# Antibody substitutions at the ClpS interface

The target was the ATP-dependent Clp protease adapter protein ClpS from Corynebacterium diphtheriae: MYGATNDVNALGVVLSSSMATPSLDEEMAVEVASSENLPWMCIVWDDPVNLMSYVTYVFQTILGYSKKRATELMMQVHTEGKAVVSSGERDKVEADVKKLHTAGLWATMQQGG

The starting binder was an antibody Fv: VH: QVQLQESGPGLVKPSETLSLTCTVSGFSSRTDQKHWVRQAPGKGLEWLGVIFPLGIAYYNTPFTSRLTISVDTSKNQFSLKLSSVTAADTAVYYCARYGSFNRGHWGQGTLVTVSS VL: EIVLTQSPDFQSVTPKEKVTITCRASQSIYGYLHWYQQKPDQSPKLLIKHASTLASGIPSRFSGSGSGTDFTLTINSLEAEDAATYYCQQTYDVPLTFGQGTKLEIK

Predicted structure:
Amino acid sequence: MYGATNDVNALGVVLSSSMATPSLDEEMAVEVASSENLPWMCIVWDDPVNLMSYVTYVFQTILGYSKKRATELMMQVHTEGKAVVSSGERDKVEADVKKLHTAGLWATMQQGG
Amino acid sequence: QVQLQESGPGLVKPSETLSLTCTVSGFSSRTDQKHWVRQAPGKGLEWLGVIFPLGIAYYNTPFTSRLTISVDTSKNQFSLKLSSVTAADTAVYYCARYGSFNRGHWGQGTLVTVSS
Amino acid sequence: EIVLTQSPDFQSVTPKEKVTITCRASQSIYGYLHWYQQKPDQSPKLLIKHASTLASGIPSRFSGSGSGTDFTLTINSLEAEDAATYYCQQTYDVPLTFGQGTKLEIK
Repeated sequence: MYGATNDVNALGVVLSSSMATPSLDEEMAVEVASSENLPWMCIVWDDPVNLMSYVTYVFQTILGYSKKRATELMMQVHTEGKAVVSSGERDKVEADVKKLHTAGLWATMQQGG
Repeated sequence: QVQLQESGPGLVKPSETLSLTCTVSGFSSRTDQKHWVRQAPGKGLEWLGVIFPLGIAYYNTPFTSRLTISVDTSKNQFSLKLSSVTAADTAVYYCARYGSFNRGHWGQGTLVTVSS
Repeated sequence: EIVLTQSPDFQSVTPKEKVTITCRASQSIYGYLHWYQQKPDQSPKLLIKHASTLASGIPSRFSGSGSGTDFTLTINSLEAEDAATYYCQQTYDVPLTFGQGTKLEIK
């Protein structure tokens, strides 16, 4: 099964977040500020079906990078297999992952690290 | 099951515009790359261009002034228009799509003959 | 533009033998190389993606190897149904290009 599928978002697209239960959220409220302060990361993975110039274009148009910075991130994906392309609050990173999926890129998110 | 089908006129007069449509049956994905490739009789494969999900297209150099690839997602179709054709444009035209889940799917091909 | 040169152009082969086809790129394309099979009057069919990954539904007698500029398609025990023309394709940079093709015939 490729790319998908224990299938959270029908595709095995892995939004790798640990969500606490409601009661755990409440009990963790005091500590949650400290653990919820860890940044989320949006990670783009190398997918050889996508052209390097297209990946650069997506980083510019979807994530707002300059051509120079988008090219650096694209080269990191190409040479290292992955790159962190955005980070921050969960909702922001989740939105970035969704936009990248719409553009046809392989993207995941992960907290901390 | 996903299938691609090319359609359009099989005969086009010189100087006119060749117009083909690729219909994707069953399942439509906005995230697939959509390609056109052609093959002149007895010759090898020639890549014409691709359109990506964000609507950006890339064309083979000889065709940049004559070729347009477009998508109609409401009809599950993508199209090729090649203007100012000559006999050198006689070929079998294939549509193809690639994606994370659907790689290397090709249509059956349609022969287009450019002749007076 | 990245030129792909296949070798040989043509090969006549006895069934059950091992067949090797090479594809050389005019510059590094890393692993962005794919192999297609085309039988007479049919559309091309993907065999190997990304240099070495067997496409879905393709028999295990097919394999691919290589990176950078030198790539190889191998058919380990040729079947009669493998008579076809084989093309390599690079997807590293636009324009995307194909090799000139290698025609395999069965003796």

Heavy- and light-chain residues carry the prefixes H: and L:, target residues have none, and numbering is sequential along each chain. All structures and binding effects here were computed, and would need to be confirmed by experiment.

The site comprised a loop from Asp46 to Leu51, acidic at its start and then largely nonpolar, and a helix bearing Met52, Ser53, Tyr54 and Tyr57, with His78, Ala103 and Gly104 nearby. Initially, CDR-H2 covered the target tyrosines and Ala103, CDR-L1 met Asp46 and His78, and CDR-L3 lay against Leu51 and Met52. Each mutant was compared with the parent sequence, meaning the best design up to that point.

## H:p.Ile56Val

H:p.Ile56Val was computed to be neutral and was not retained. Valine, one carbon smaller but also beta-branched, reached Tyr54 and Tyr57 from CDR-H2 as isoleucine had.

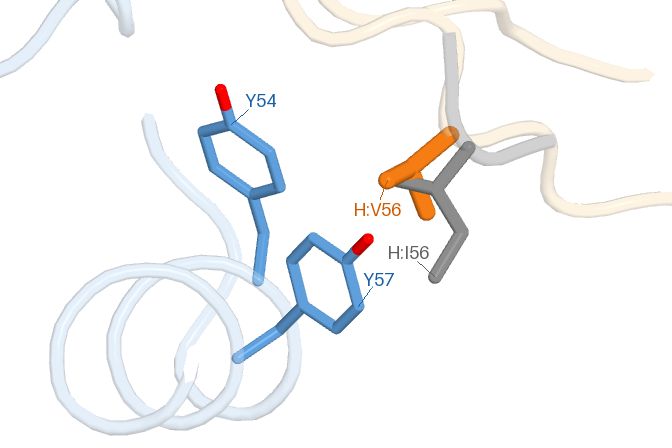
H:p.Ile56Val beside Tyr54 and Tyr57, with the old side chain gray, the new one orange and target residues blue. In every panel, a dashed line is a polar contact in that particular model; only those that persist from model to model count as bonds in the text.

## H:p.Phe52Ser and L:p.Tyr30Phe

Combining H:p.Phe52Ser with L:p.Tyr30Phe left expected affinity about the same, so the parent sequence stood. Serine kept the contact with Tyr54 but lost Leu51, while L:Phe30 rested on His78 like the tyrosine before it. New packing by H:Pro53 and H:Tyr58 may have helped offset the loss.

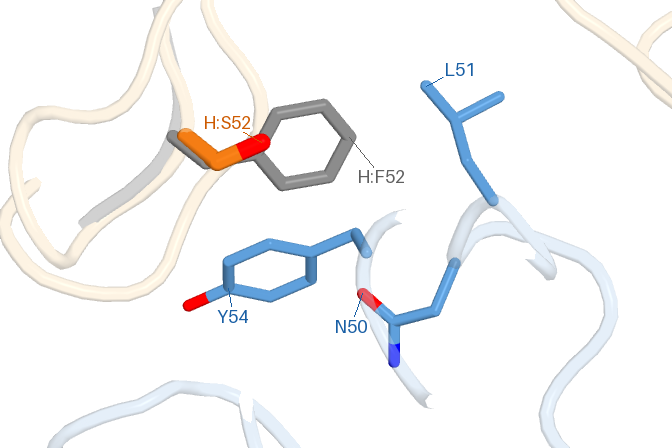
H:p.Phe52Ser with Asn50, Leu51 and Tyr54.

## L:p.Tyr32Lys

No clear affinity change was predicted for L:p.Tyr32Lys, and the parent sequence stayed. This CDR-L1 tyrosine had hydrogen-bonded to Asp46 and His78 and lain against Pro48 and His78. Lysine formed a salt bridge with Asp46 and still touched His78, but L:Tyr30 lost that histidine. The gains and losses apparently balanced.

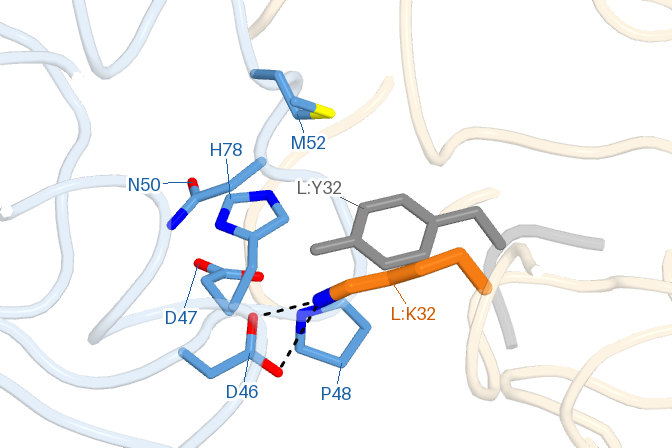
L:p.Tyr32Lys among target residues including Asp46, Pro48 and His78.

## H:p.Tyr58Leu and H:p.Ser100Arg

The mutant carrying H:p.Tyr58Leu and H:p.Ser100Arg was expected to reduce affinity greatly and was discarded. The tyrosine had only grazed Ser53, Tyr54 and Tyr57, and the serine Asp47. The mutant could not be placed reliably on the target, leaving the cause and each substitution's share unknown.

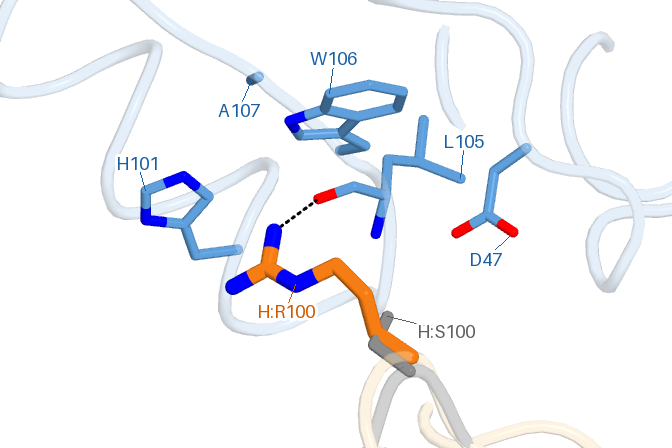
H:p.Ser100Arg with target residues including Asp47, His101 and Trp106.

## H:p.Tyr58Phe

H:p.Tyr58Phe was computed to be unfavorable, and this mutant was set aside. Without its hydroxyl, the previously marginal CDR-H2 ring settled against Ser53 and Tyr54, and L:Asp93 gained a hydrogen bond to Ser53. These added contacts did not explain the decline.

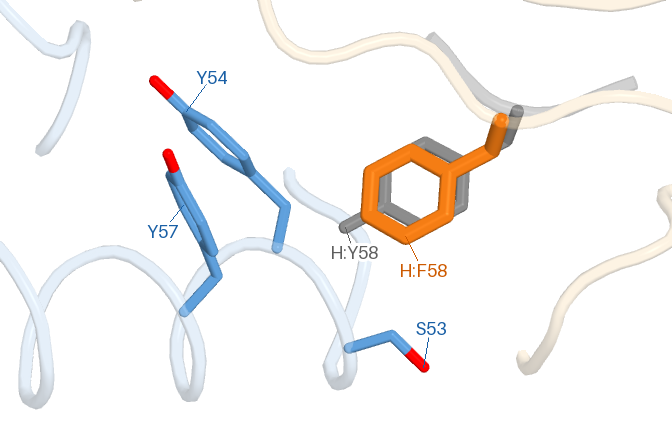
H:p.Tyr58Phe beside Ser53, Tyr54 and Tyr57.

## H:p.Phe52Ser

On its own, H:p.Phe52Ser was expected to reduce affinity and was rejected. The small polar side chain again lost Leu51, and H:Gln33 again lost its hydrogen bond to the Val49 backbone. This time His78 also lost its packing with L:Tyr30 and its hydrogen bond with L:Tyr32. The comparison suggested that L:Phe30 had cushioned the earlier double mutant.

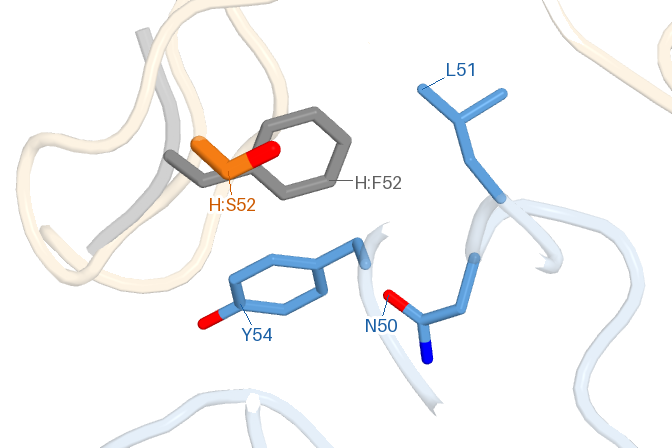
H:p.Phe52Ser near Asn50, Leu51 and Tyr54.

## H:p.Pro53Phe

H:p.Pro53Phe was computed to be unfavorable and was dropped. Proline had sat against Ala103, but the mutant had no dependable modelled position. A bulky ring may have crowded this spot, or CDR-H2 may have needed proline's rigidity.

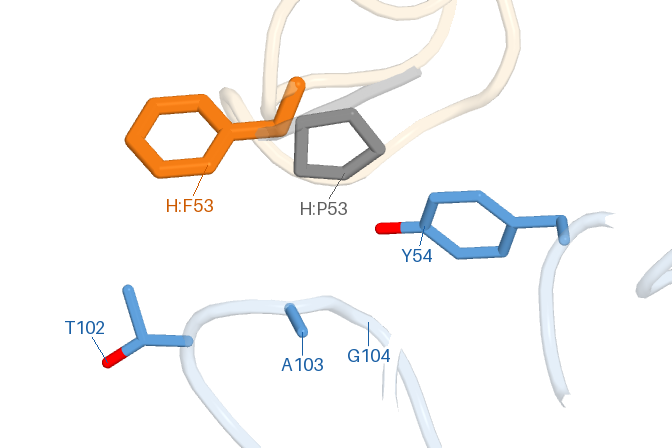
H:p.Pro53Phe with Tyr54, Thr102, Ala103 and Gly104.

## H:p.Phe101Leu

With H:p.Phe101Leu, expected affinity was essentially unchanged, and the parent sequence was kept. Neither side chain at this CDR-H3 position engaged the target consistently, which fitted the neutral result.

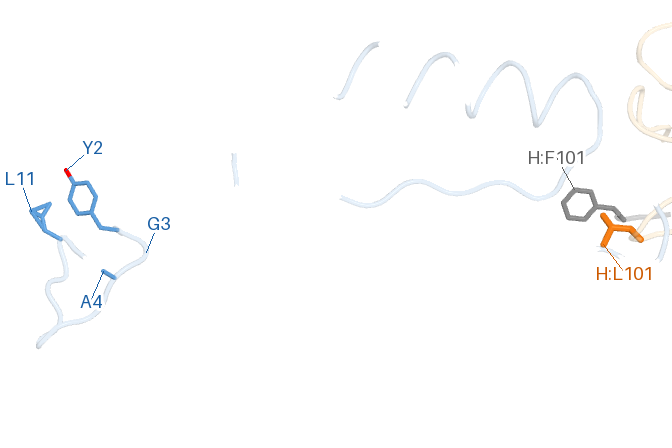
H:p.Phe101Leu with Tyr2, Gly3, Ala4 and Leu11.

## H:p.Tyr58Phe and L:p.Tyr92Leu

Together, H:p.Tyr58Phe and L:p.Tyr92Leu were expected to enhance affinity, and both entered the parent sequence. H:Phe58 again lay against Ser53 and Tyr54. In CDR-L3, leucine preserved tyrosine's packing with Met52 and added a hydrogen bond between their backbones. Neighboring L:Asp93 gained contact with Met52 and a hydrogen bond to the Ser53 backbone.

A smaller side chain plausibly let the loop sit closer to the start of the helix. Since H:p.Tyr58Phe alone had been unfavorable, the gain seemed to require L:Leu92, either by itself or in combination.

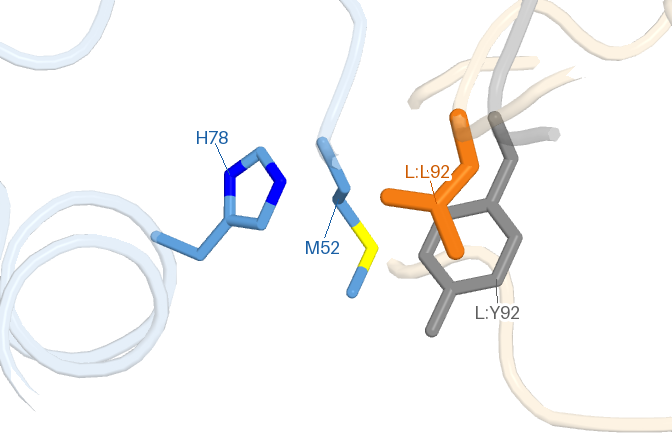
L:p.Tyr92Leu beside Met52 and His78.

## H:p.Ile56Val and H:p.Phe101Leu

Pairing H:p.Ile56Val with H:p.Phe101Leu was computed to be unfavorable, and neither was adopted. Valine now held Tyr57 but lost Tyr54, while H:Leu101 remained without a steady partner. H:Leu54 also left Ile62, and H:Arg103 lost a salt bridge to Asp47. Substitutions that had been neutral separately were thus not neutral together in a changed parent sequence.

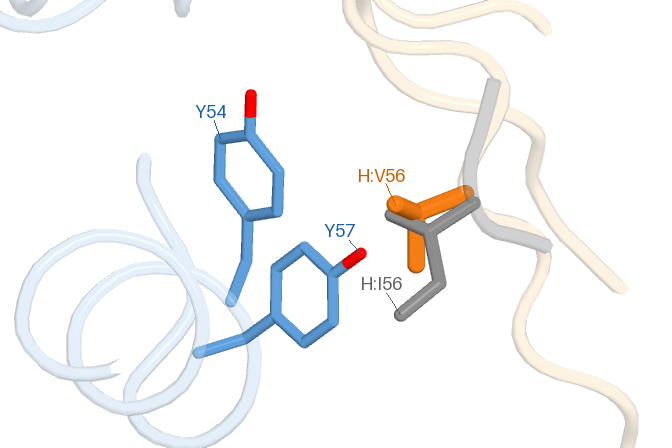
H:p.Ile56Val with Tyr54 and Tyr57.

## H:p.Ile56Leu

Reduced affinity was expected from H:p.Ile56Leu, so isoleucine stayed. Leucine touched only Tyr57, whereas isoleucine had also reached Tyr54. The side chains are isomers, so the position of the branch probably mattered more than size.

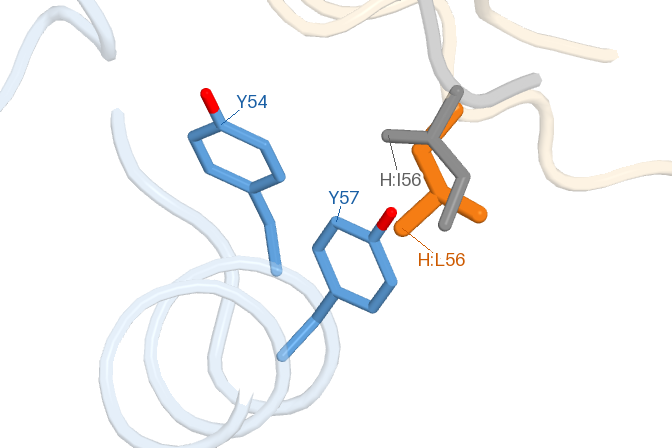
H:p.Ile56Leu beside Tyr54 and Tyr57.

## L:p.Tyr32Lys

In the current parent sequence, L:p.Tyr32Lys was computed to be favorable and was carried forward. As before, tyrosine's hydrogen bonds gave way to a salt bridge with Asp46, and packing against His78 persisted. This time L:Tyr30 lost no contact, although the H:Arg103 salt bridge to Asp47 disappeared. A positive charge appeared to suit the acidic loop, with a benefit that depended on the surrounding residues.

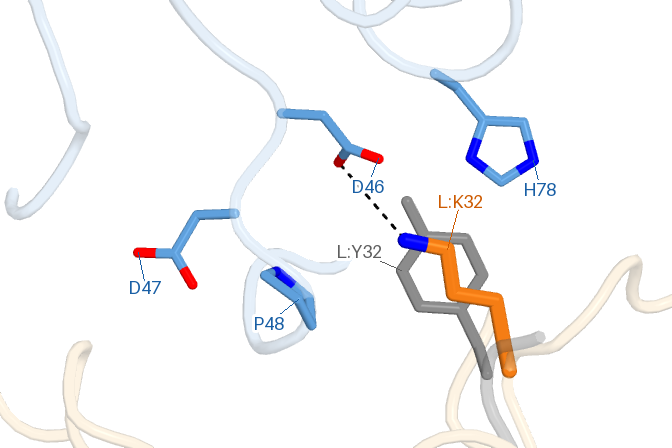
L:p.Tyr32Lys with Asp46, Asp47, Pro48 and His78.

## H:p.Leu54Ser and L:p.Tyr30Thr

The combination of H:p.Leu54Ser and L:p.Tyr30Thr was expected to reduce affinity and was not kept. Leucine had covered a nonpolar patch formed by Tyr57, Ile62 and Ala103, whereas serine merely brushed Tyr54 and Tyr57. H:Thr31 and H:Pro53 also parted from Gly104 and Ala103, respectively. L:Thr30 kept His78 but lost the tyrosine's contact with Thr79. Both substitutions removed packing, so neither could be blamed alone.

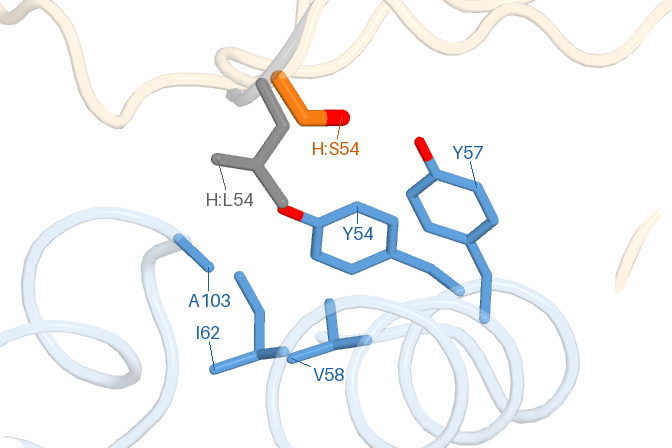
H:p.Leu54Ser among Tyr54, Tyr57, Val58, Ile62 and Ala103.

## L:p.Thr91Met

L:p.Thr91Met was expected to enhance affinity slightly and joined the parent sequence. Threonine had scarcely reached Leu51, while methionine lay against both Val49 and Leu51. The antibody shifted, and L:Lys32 gained contact with Pro48. A longer, flexible, nonpolar side chain likely matched this hydrophobic stretch of the loop better.

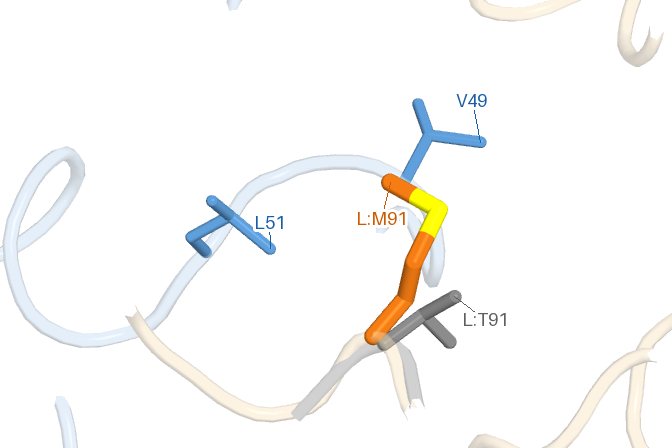
L:p.Thr91Met beside Val49 and Leu51, with the old binder superimposed on the new pose.

## H:p.Arg103Pro and H:p.Gly104Pro

Introducing H:p.Arg103Pro with H:p.Gly104Pro was computed to be unfavorable, and the parent sequence stood. In that parent, arginine had formed a salt bridge with Asp47 and rested on Val49, while the glycine had no stable partner. Neither proline engaged the target steadily, the antibody moved, and L:Met91 lost Leu51. The missing charge, a stiffened CDR-H3, or both could have been responsible.

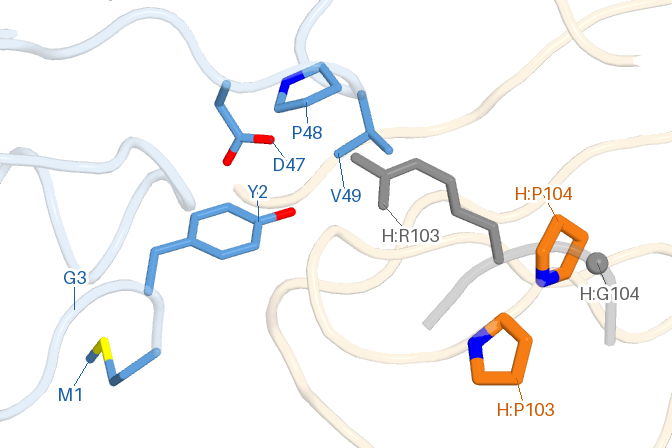
H:p.Arg103Pro and H:p.Gly104Pro with target residues including Asp47, Pro48 and Val49.

## H:p.Gln33Phe

H:p.Gln33Phe was computed to be roughly neutral and was not retained. This CDR-H1 position exchanged a hydrogen bond to the Val49 backbone for packing against Val49, Tyr54 and Gly104. As the antibody repositioned, CDR-H3 gained contacts, but H:Thr31, H:Phe58 and L:Lys32 lost Gly104, Tyr54 and Pro48, respectively. The ring seemed to redistribute contacts without a net benefit.

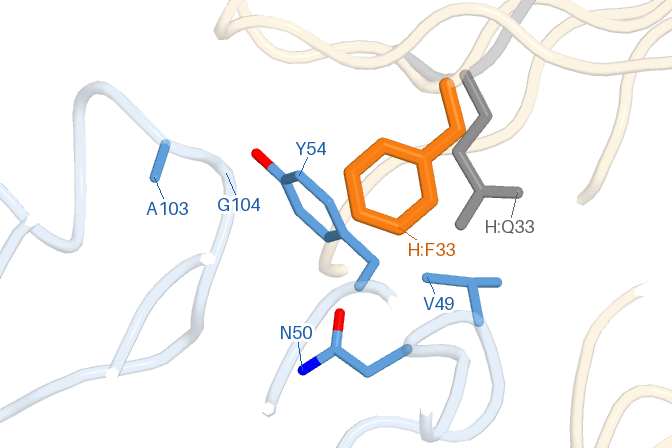
H:p.Gln33Phe among Val49, Asn50, Tyr54, Ala103 and Gly104.

## The resulting design and what ClpS favored

The best design carried H:p.Tyr58Phe, L:p.Tyr32Lys, L:p.Thr91Met and L:p.Tyr92Leu: VH: QVQLQESGPGLVKPSETLSLTCTVSGFSSRTDQKHWVRQAPGKGLEWLGVIFPLGIAFYNTPFTSRLTISVDTSKNQFSLKLSSVTAADTAVYYCARYGSFNRGHWGQGTLVTVSS VL: EIVLTQSPDFQSVTPKEKVTITCRASQSIYGKLHWYQQKPDQSPKLLIKHASTLASGIPSRFSGSGSGTDFTLTINSLEAEDAATYYCQQMLDVPLTFGQGTKLEIK

It was computed to be far more favorable than the starting antibody, with moderate confidence in the modelled interface.

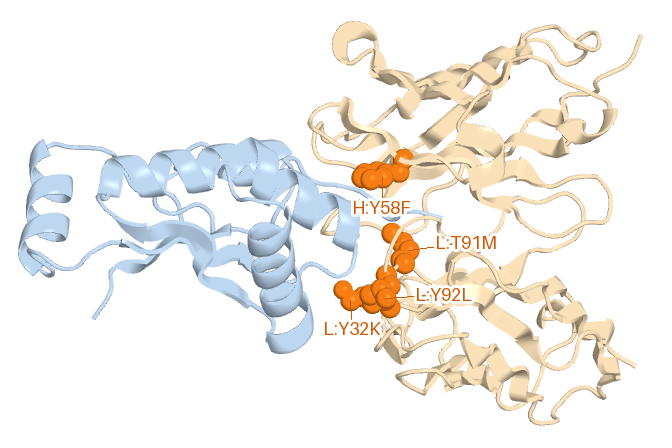
The whole final complex, with the target pale blue, the binder pale orange and side chains differing from the start as orange spheres.

The predictions favored positive side chains facing the acidic loop, with L:Lys32 at Asp46 and H:Arg103 at Asp47. Lysine helped only once H:Phe58 and L:Leu92 were present, a pair that accompanied backbone hydrogen bonding by CDR-L3 at Met52 and Ser53. Around Val49 and Leu51, the favored design used nonpolar side chains with enough reach, namely L:Met91, H:Phe52 and L:Leu96. It also kept a hydrophobic CDR-H2, with H:Pro53 on Ala103, H:Leu54 on Ile62 and Ala103, and beta-branched H:Ile56 spanning Tyr54 and Tyr57.

The predictions disfavored serine alone at H:52, phenylalanine at H:53, leucine at H:56, and H:Phe58 without L:Leu92. They also argued against the pairs H:Ser54 with L:Thr30, H:Val56 with H:Leu101, prolines at H:103 and H:104, and especially H:Leu58 with H:Arg100.